# Reading a nanobody interface on an Aspergillus isomerase

A methionine, with its flexible, greasy side chain, sits on a strand of our target, a peptidylprolyl isomerase from Aspergillus. Our binder is a nanobody modelled against that surface. Nothing here is measured in a lab: every structure is computed, and each effect is judged from the predicted interface.

Target sequence: MGLERKVLSSGNGVDFPTSQDKVTVRYTLGLYDSSKADNNFMGDVIMASYGPPQTIPLEPGSNIRGFLEGVPQMSLGEHAILTFTPDMGLGEQGVYRRDGPLVTMNIPAHTNYVLDIELLAINDKKA

Starting nanobody: EVQLVESGGGLVQAGGSLGLSCSASGLTFNIPYMGWYRQAPGKQREFVARINSLGNTDYADTVKGRFTISRDNAKNTVYLQMNSLKPEDTAVYYCSSLNLFGKIYWGQGTLVTVSS

Backbone model:
């Protein structure tokens, strides 16, 4: 299974980030839902960037594998949907977390992730 | 290194209002959750309010209707507006952040004293 990339809007096709870079992105991360074809199969949202774009490092161990392996395939300026298996997210068995009576994370087992992401900068180089 | 810095604590009379703020810095990943906990003398730290990355909020039953949490994502800052304060709200208030992997970060705390 692994990682699939659907390009919504092309980048410059020449500048690709590496594991030594930090990237500035706008993103929404959710759970794959086969009934949501009109929304690139994004179901329930887990997290997203807010307001200004976020600058995030790509070094190993800094993030989930879907982000760390998918973003280097994107060129500067690209907007893409990355769909990936749970082993590239938070694990095959899903995640259920509580803080007292409040559920803070509920990711079912064996559910793919959908990452809607725009690559706005690589280090100081802007799109 | 993640750092959370609270401000706005102080002394206020019962029935009054006080606003707290918490600024986050040093994050290497987006902050999916920020929140407030409090600890009164001789008691365990308890949940007060939380706001997630989508703006959804949760409150402890003891503060619902009186406290409002909000966030300014451009500044990585979360706010706690506390109205109709009671002496029972006297505590050290701690800002918290919960990352995607379940790690919790804590601020140093700010004292709120509500006098009758």
């Amino acid at each position: 299974m692994g990682l699939e990339r659907k390009v919504l809007s092309s980048g410059n096709g020449v500048d690709f980030p590496t594991s030594q870079d930090k990237v500035t992105v706008r993103y929404t991360l959710g759970l794959y839902d086969s009934s949501k074809a009109d929304n690139n199969f994004m179901g329930d949202v887990i997290m997203a960037s807010y307001g200004p774009p976020q600058t995030i490092p790509l070094e190993p161990g800094s993030n989930i594998r879907g982000f760390l392996e998918g973003v280097p395939q994107m060129s500067l300026g690209e907007h893409a949907i990355l769909t990936f298996t749970p082993d590239m997210g938070l694990g095959e068995q899903g995640v259920y977390r509580r803080d007292g009576p409040l559920v803070t994370m509920n990711i079912p087992a064996h559910t793919n992730y959908v990452l809607d992401i725009e690559l706005l900068a690589i280090n100081d180089k802007k799109a | 290194e993640v750092q959370l810095v609270e401000s706005g604590g102080g002394l206020v009379q019962a029935g009054g209002s006080l606003g707290l703020s918490c600024s986050a810095s040093g994050l290497t990943f987006n902050i999916p959750y920020m929140g407030w906990y409090r600890q009164a003398p001789g008691k365990q730290r308890e949940f007060v309010a939380r706001i997630n990355s989508l703006g959804n909020t949760d409150y402890a039953d003891t503060v619902k209707g009186r406290f409002t949490i909000s966030r300014d994502n451009a500044k990585n800052t979360v706010y706690l507006q506390m109205n109709s304060l009671k002496p029972e709200d006297t505590a050290v208030y701690y800002c918290s952040s919960l990352n995607l992997f379940g790690k919790i970060y804590w601020g140093q705390g700010t004292l709120v004293t509500v006098s009758s």

Numbering is sequential along each chain, not by an antibody scheme. All mutations are in the nanobody, and each mutant is compared with the parent, the best design so far.

## 1. F29G/N56S

Which way does predicted affinity move with F29G/N56S? Downward. F29, in CDR1, rests against the target's M47 and N63, while N56, in CDR2, has no steady partner. The mutant cannot be placed with confidence. Losing the ring is a plausible cause, though the mutations are not separated.

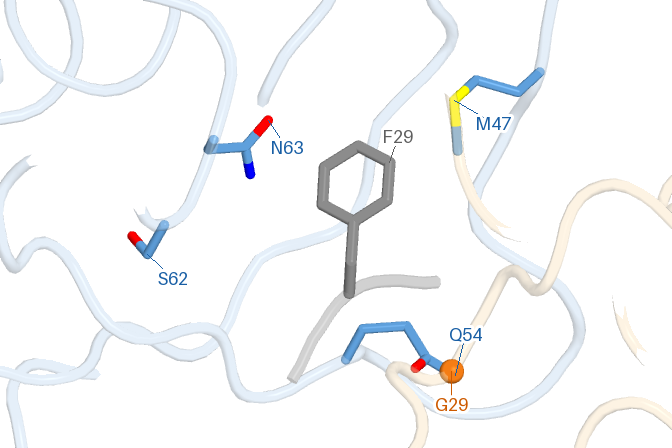
F29G laid onto the parent's pose near M47 and N63, with the old side chain gray, the new one orange and target residues blue. Dashes in these pictures mark polar contacts in a single prediction; some don't hold up in repeat predictions, and the text doesn't count them.

## 2. F29G/S53T

True or false: F29G/S53T strengthens predicted binding? False; it weakens. S53, in CDR2, only grazes the target around A48, and again no reliable pose emerges. The shared F29G, which removes a side chain and loosens the backbone, is the natural suspect.

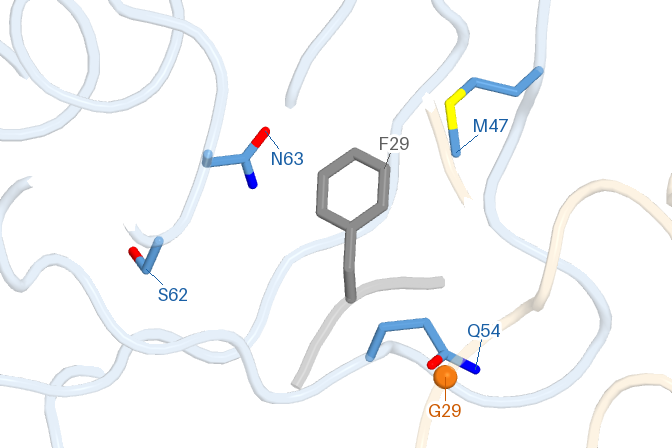
F29G overlaid on the parent's pose beside the target's M47, Q54, S62 and N63.

## 3. S53W/G102S

How does S53W/G102S alter the modelled interaction? It diminishes it. S53 skims the target's I46, M47, A48 and Y50, and CDR3's G102 brushes its R97. Tryptophan may need more room than exists, but the mutant's pose is too uncertain to tell.

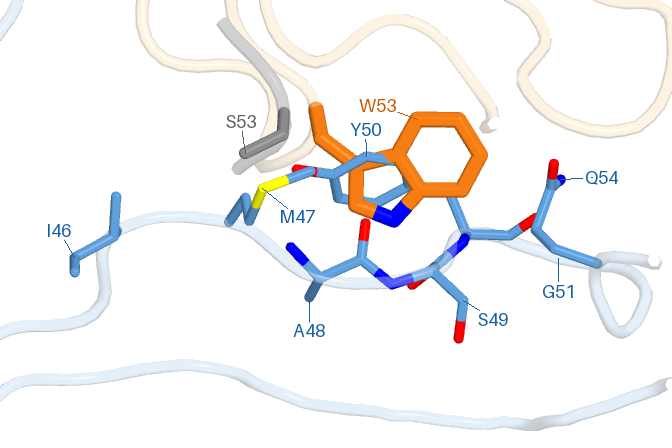
S53W overlaid on the parent's pose near the target's I46, M47, A48 and Y50.

## 4. S53I/G102Y

Would you expect a better or a worse binder from S53I/G102Y? The prediction is a worse one. The same small residues grow, and the pose is again unsettled. Either position could be crowded.

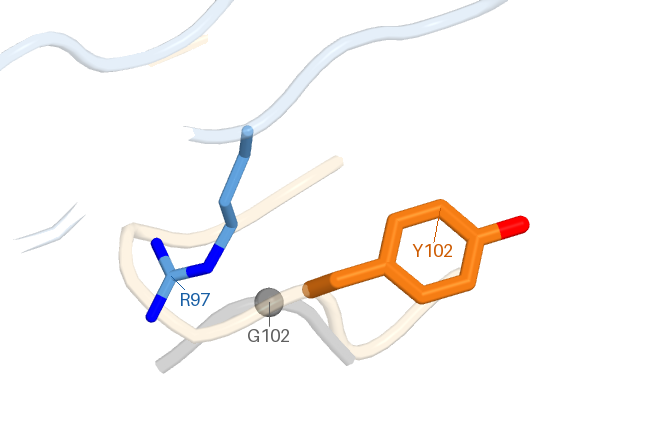
G102Y overlaid on the parent's pose next to the target's R97.

## 5. Y33E

Where does Y33E take the computed affinity? Down. Y33, in CDR1, lies against the target's T104 and hydrogen-bonds to its backbone. With glutamate, no dependable pose is found, perhaps because a charged chain cannot replace the ring's broad surface.

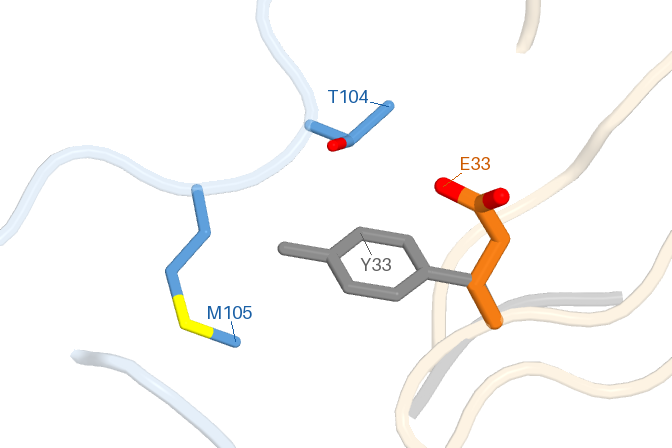
Y33E with the target's T104 and M105.

## 6. L98P/F101G

Is it true that L98P/F101G tightens predicted binding? No, it loosens it. In CDR3, L98 touches the target's T104, while F101 nestles against its N63, I64 and L90 and makes a backbone hydrogen bond to its R97. The mutant has no clear placement. Both mutations sacrifice hydrophobic surface and could reshape the loop.

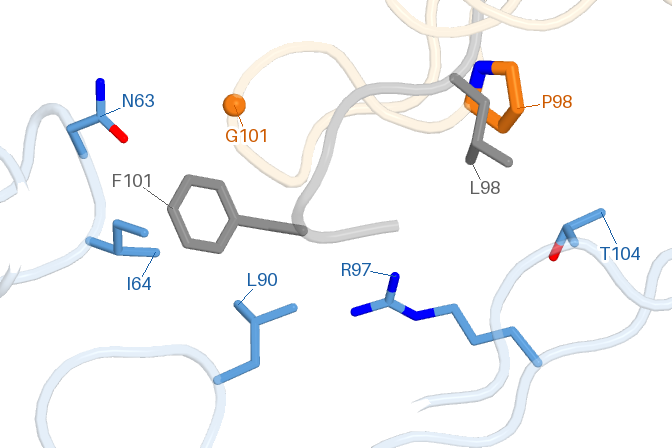
F101G and L98P overlaid on the parent's pose near the target's N63, I64, L90, R97 and T104.

## 7. N30H/I31L

What does N30H/I31L do to the predicted interaction? It weakens it. In CDR1, N30 leans on the target's Q54, and I31 has no lasting contact. The mutant's pose is uncertain, and the contacts offer no explanation.

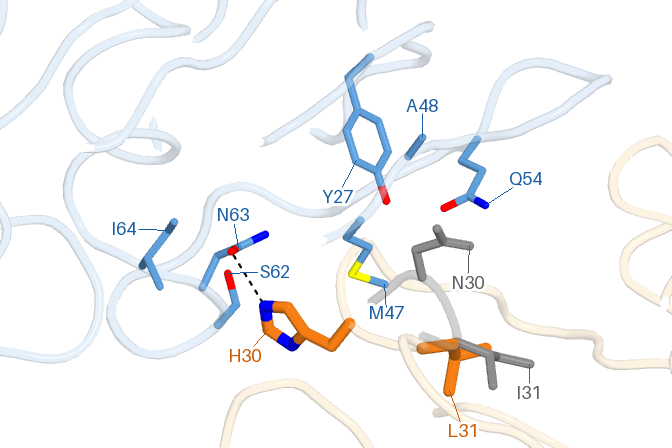
N30H and I31L near the target's Y27, M47, Q54 and S62.

## 8. D58E/L100S

Does D58E/L100S make a better or a worse binder? Worse, as modelled, with no trustworthy pose. CDR2's D58 touches the target's L102. CDR3's L100 lies against the target's M47 and L90, its backbone hydrogen-bonded to R97. A small polar serine seems ill-suited to those greasy neighbors, although D58E may contribute.

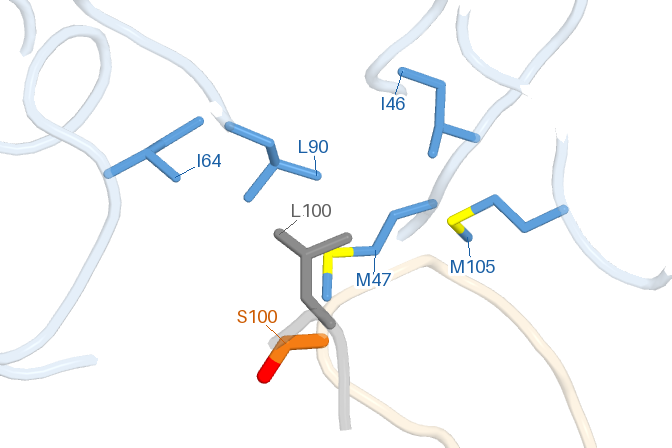
L100S among the target's I46, M47, I64, L90 and M105.

## 9. L54M

In which direction does L54M shift predicted affinity? Downward. L54, in CDR2, sits against the target's V45. Methionine is also hydrophobic, yet the complex cannot be modelled confidently. Leucine's branched, less flexible shape may matter.

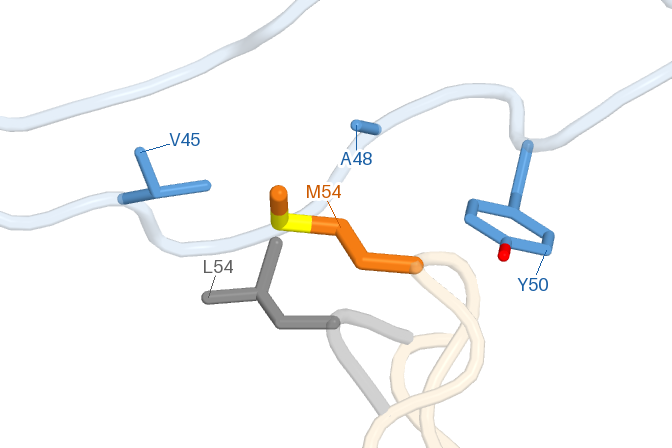
L54M with the target's V45, A48 and Y50.

## 10. P32I

True or false: P32I improves computed binding? True, and by a wide margin. Proline and isoleucine at this CDR1 position both contact the target's M47, and the nanobody's F29 now also reaches the target's P57. Isoleucine may fit the methionine better, or removing proline may let the loop settle. This mutant becomes the parent.

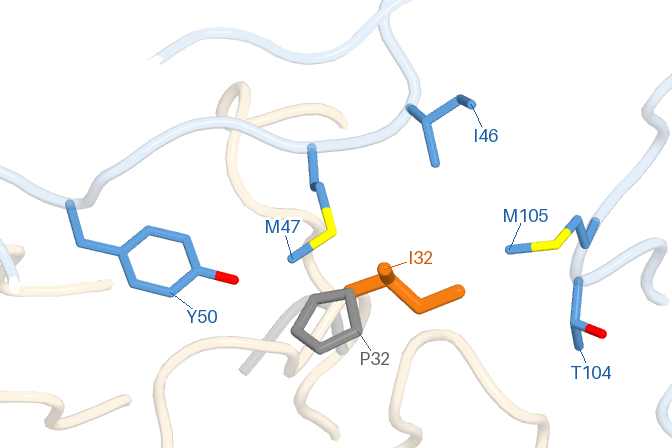
P32I with the target's I46, M47, Y50, T104 and M105.

## 11. L100F/G102L

How does L100F/G102L change the modelled interaction? It diminishes it greatly. F100 keeps the target's M47 and L90 and adds its L29, I46, I64 and M105, while the new leucine meets its R97 and M105. But nanobody residues 100 and 101 lose their backbone hydrogen bonds to R97. Packing also disappears between nanobody Y37 and target D99, and between nanobody L98 and target T104. The added bulk probably displaces CDR3.

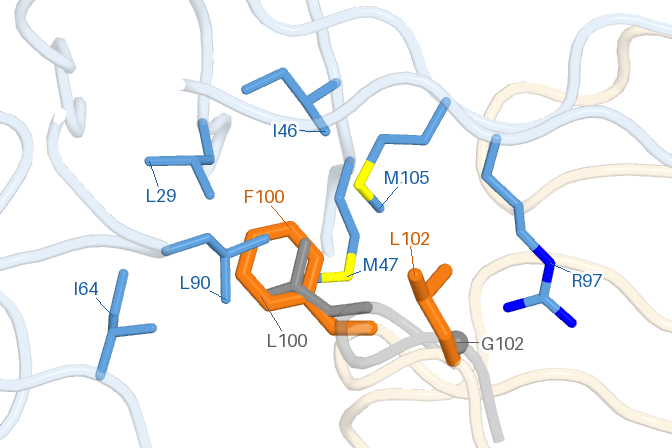
L100F and G102L near the target's M47, I64, L90, R97 and M105.

## 12. I32W

Would you call I32W a better or a worse binder? It is predicted to be far worse. Tryptophan extends beyond the target's M47 to I46 and M105 and hydrogen-bonds to the T104 backbone. The nanobody's F29 leaves the target's P57 for its Y27 and F67, and nanobody L54 meets target M47. The large ring seems to force a less favorable arrangement despite the new contacts.

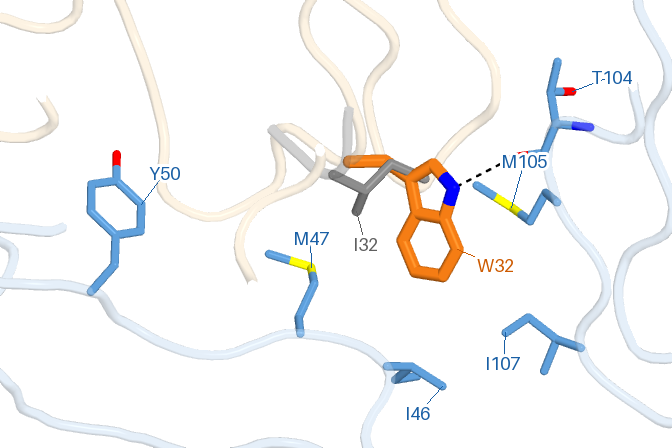
I32W with the target's I46, M47, T104 and M105.

## 13. F29H/Y33R

Which way does F29H/Y33R move the expected affinity? Down. In this parent, F29 lies against the target's I56 and P57, with a backbone hydrogen bond to its Y27. Histidine keeps the packing but trades that bond for contact with the target's S62, including a hydrogen bond to its backbone. Arginine, like Y33, touches the target's T104. The contacts do not reveal which mutation is costly.

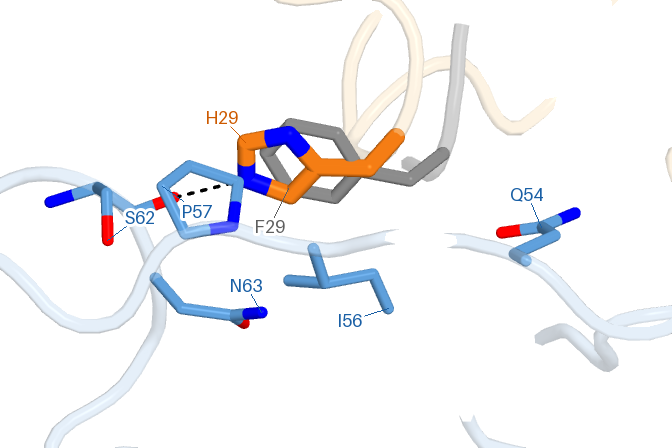
F29H with the target's I56, P57 and S62.

## 14. S53T/N56R

Is it true that S53T/N56R strengthens predicted binding? No; it is essentially unchanged, and the parent stays. S53 now hydrogen-bonds to the backbone of the target's A48, and threonine, which retains a hydroxyl, does likewise. Neither residue at nanobody position 56 finds a stable partner.

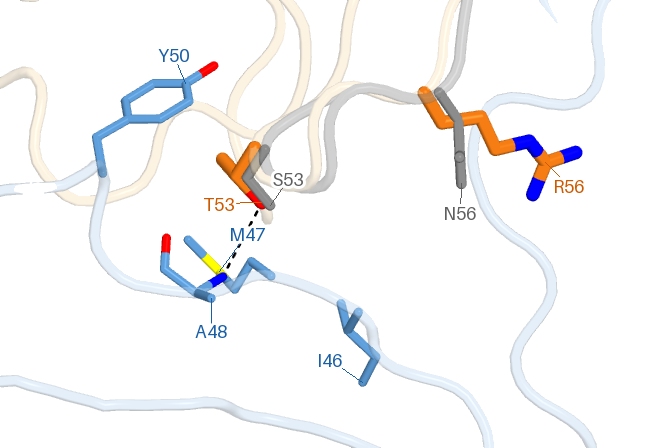
S53T and N56R near the target's I46, M47, A48 and Y50.

## 15. F29M/I32F

What becomes of the computed interaction with F29M/I32F? It is sharply reduced. Methionine gives up the target's Y27, I56 and P57 and only brushes its Q54 and N63. F32 leaves the target's M47 for I46 and M105. This echoes the trouble with tryptophan at 32, though either mutation could be responsible.

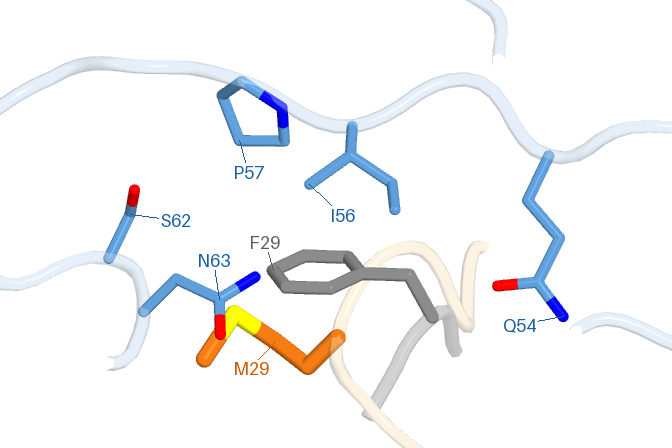
F29M with the target's Q54, I56, P57 and N63.

## 16. Y33D/R50G

Does Y33D/R50G yield a better or a worse binder? A much worse one, by prediction. Aspartate still touches the target's T104, but glycine loses the hydrogen bond from CDR2's R50 to the target's V103 backbone and most of its contact with L102. The nanobody's S53 also lets go of the target's A48, while framework F47 picks up target P101. Shortening both side chains probably leaves this strand poorly supported.

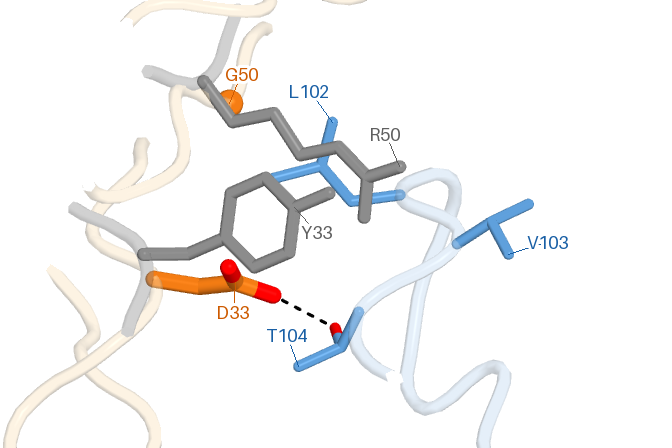
Y33D and R50G with the target's L102, V103 and T104.

## 17. F29Q/S53T

Where does predicted affinity go with F29Q/S53T? Upward. Glutamine keeps the packing on the target's I56 and P57 and exchanges the Y27 hydrogen bond for one to the S62 backbone. Threonine preserves the bond to the target's A48. Since S53T appeared in an unchanged mutant, glutamine is the likelier source, but neither is tested alone. Histidine made a similar bond in a weaker mutant, so that bond guarantees nothing. Both mutations pass into the parent.

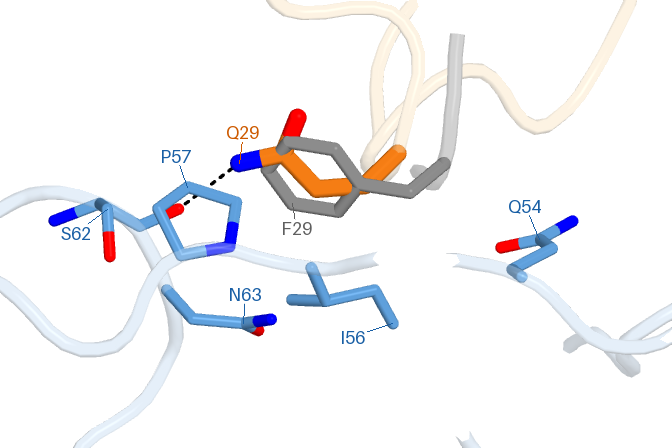
F29Q with the target's I56, P57 and S62.

## 18. L98F/F101V

True or false: L98F/F101V enhances modelled binding? False; it falls steeply, and no convincing pose remains. A ring replaces the leucine on the target's T104, and a short valine replaces the ring against its N63, I64 and L90. Both are hydrophobic, so size and shape are the likely problem.

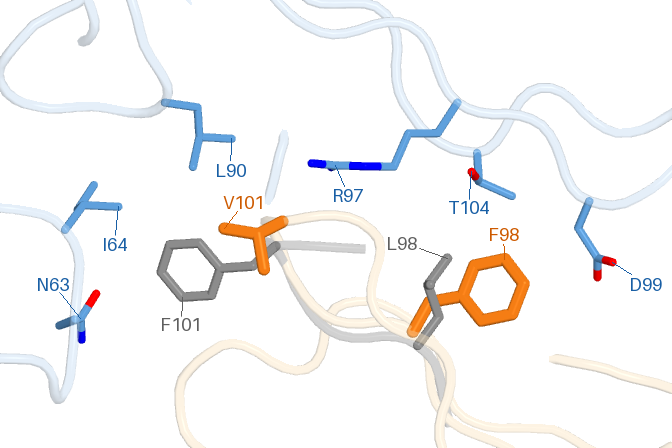
F101V and L98F overlaid on the parent's pose near the target's N63, I64, L90 and T104.

## What this target wants

The best design carries F29Q, P32I and S53T. It is predicted to bind far better than the starting nanobody, with a confidently modelled interface.

Final nanobody: EVQLVESGGGLVQAGGSLGLSCSASGLTQNIIYMGWYRQAPGKQREFVARINTLGNTDYADTVKGRFTISRDNAKNTVYLQMNSLKPEDTAVYYCSSLNLFGKIYWGQGTLVTVSS

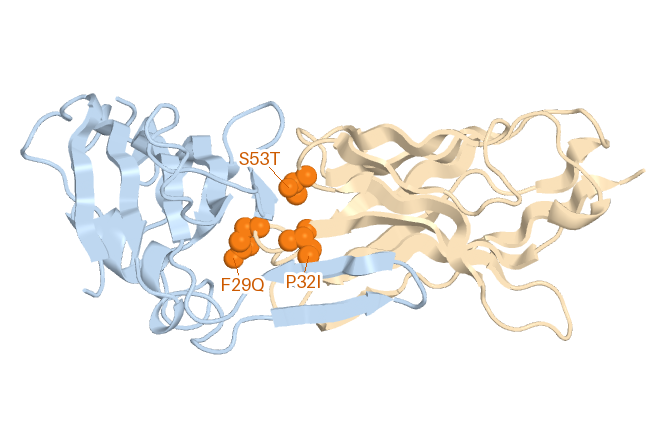
The final complex, with the target pale blue, the nanobody pale orange and the side chains that differ from the start as orange spheres.

The predictions favor medium-sized hydrophobic side chains around the target's M47: isoleucine at nanobody position 32, the clearest gain, and leucine at 100. They favor keeping F101 against the target's I64 and L90, along with the CDR3 backbone bonds to its R97, and L54 against its V45. The nanobody's Y33 and L98 cover the target's T104, its R50 holds the target's L102 and V103, and framework Y37 bonds to the target's D99.

Polar groups appear to suit places where they can reach target backbone: glutamine at 29 for S62, and serine or threonine at 53 for A48.

The predictions disfavor tryptophan at 32, glutamate at 33 and methionine at 54. Less certainly, since these come only in pairs, they warn against glycine at 29, 50 or 101 and extra bulk in CDR3. Above all, they favor preserving the fit over simply touching more of the target.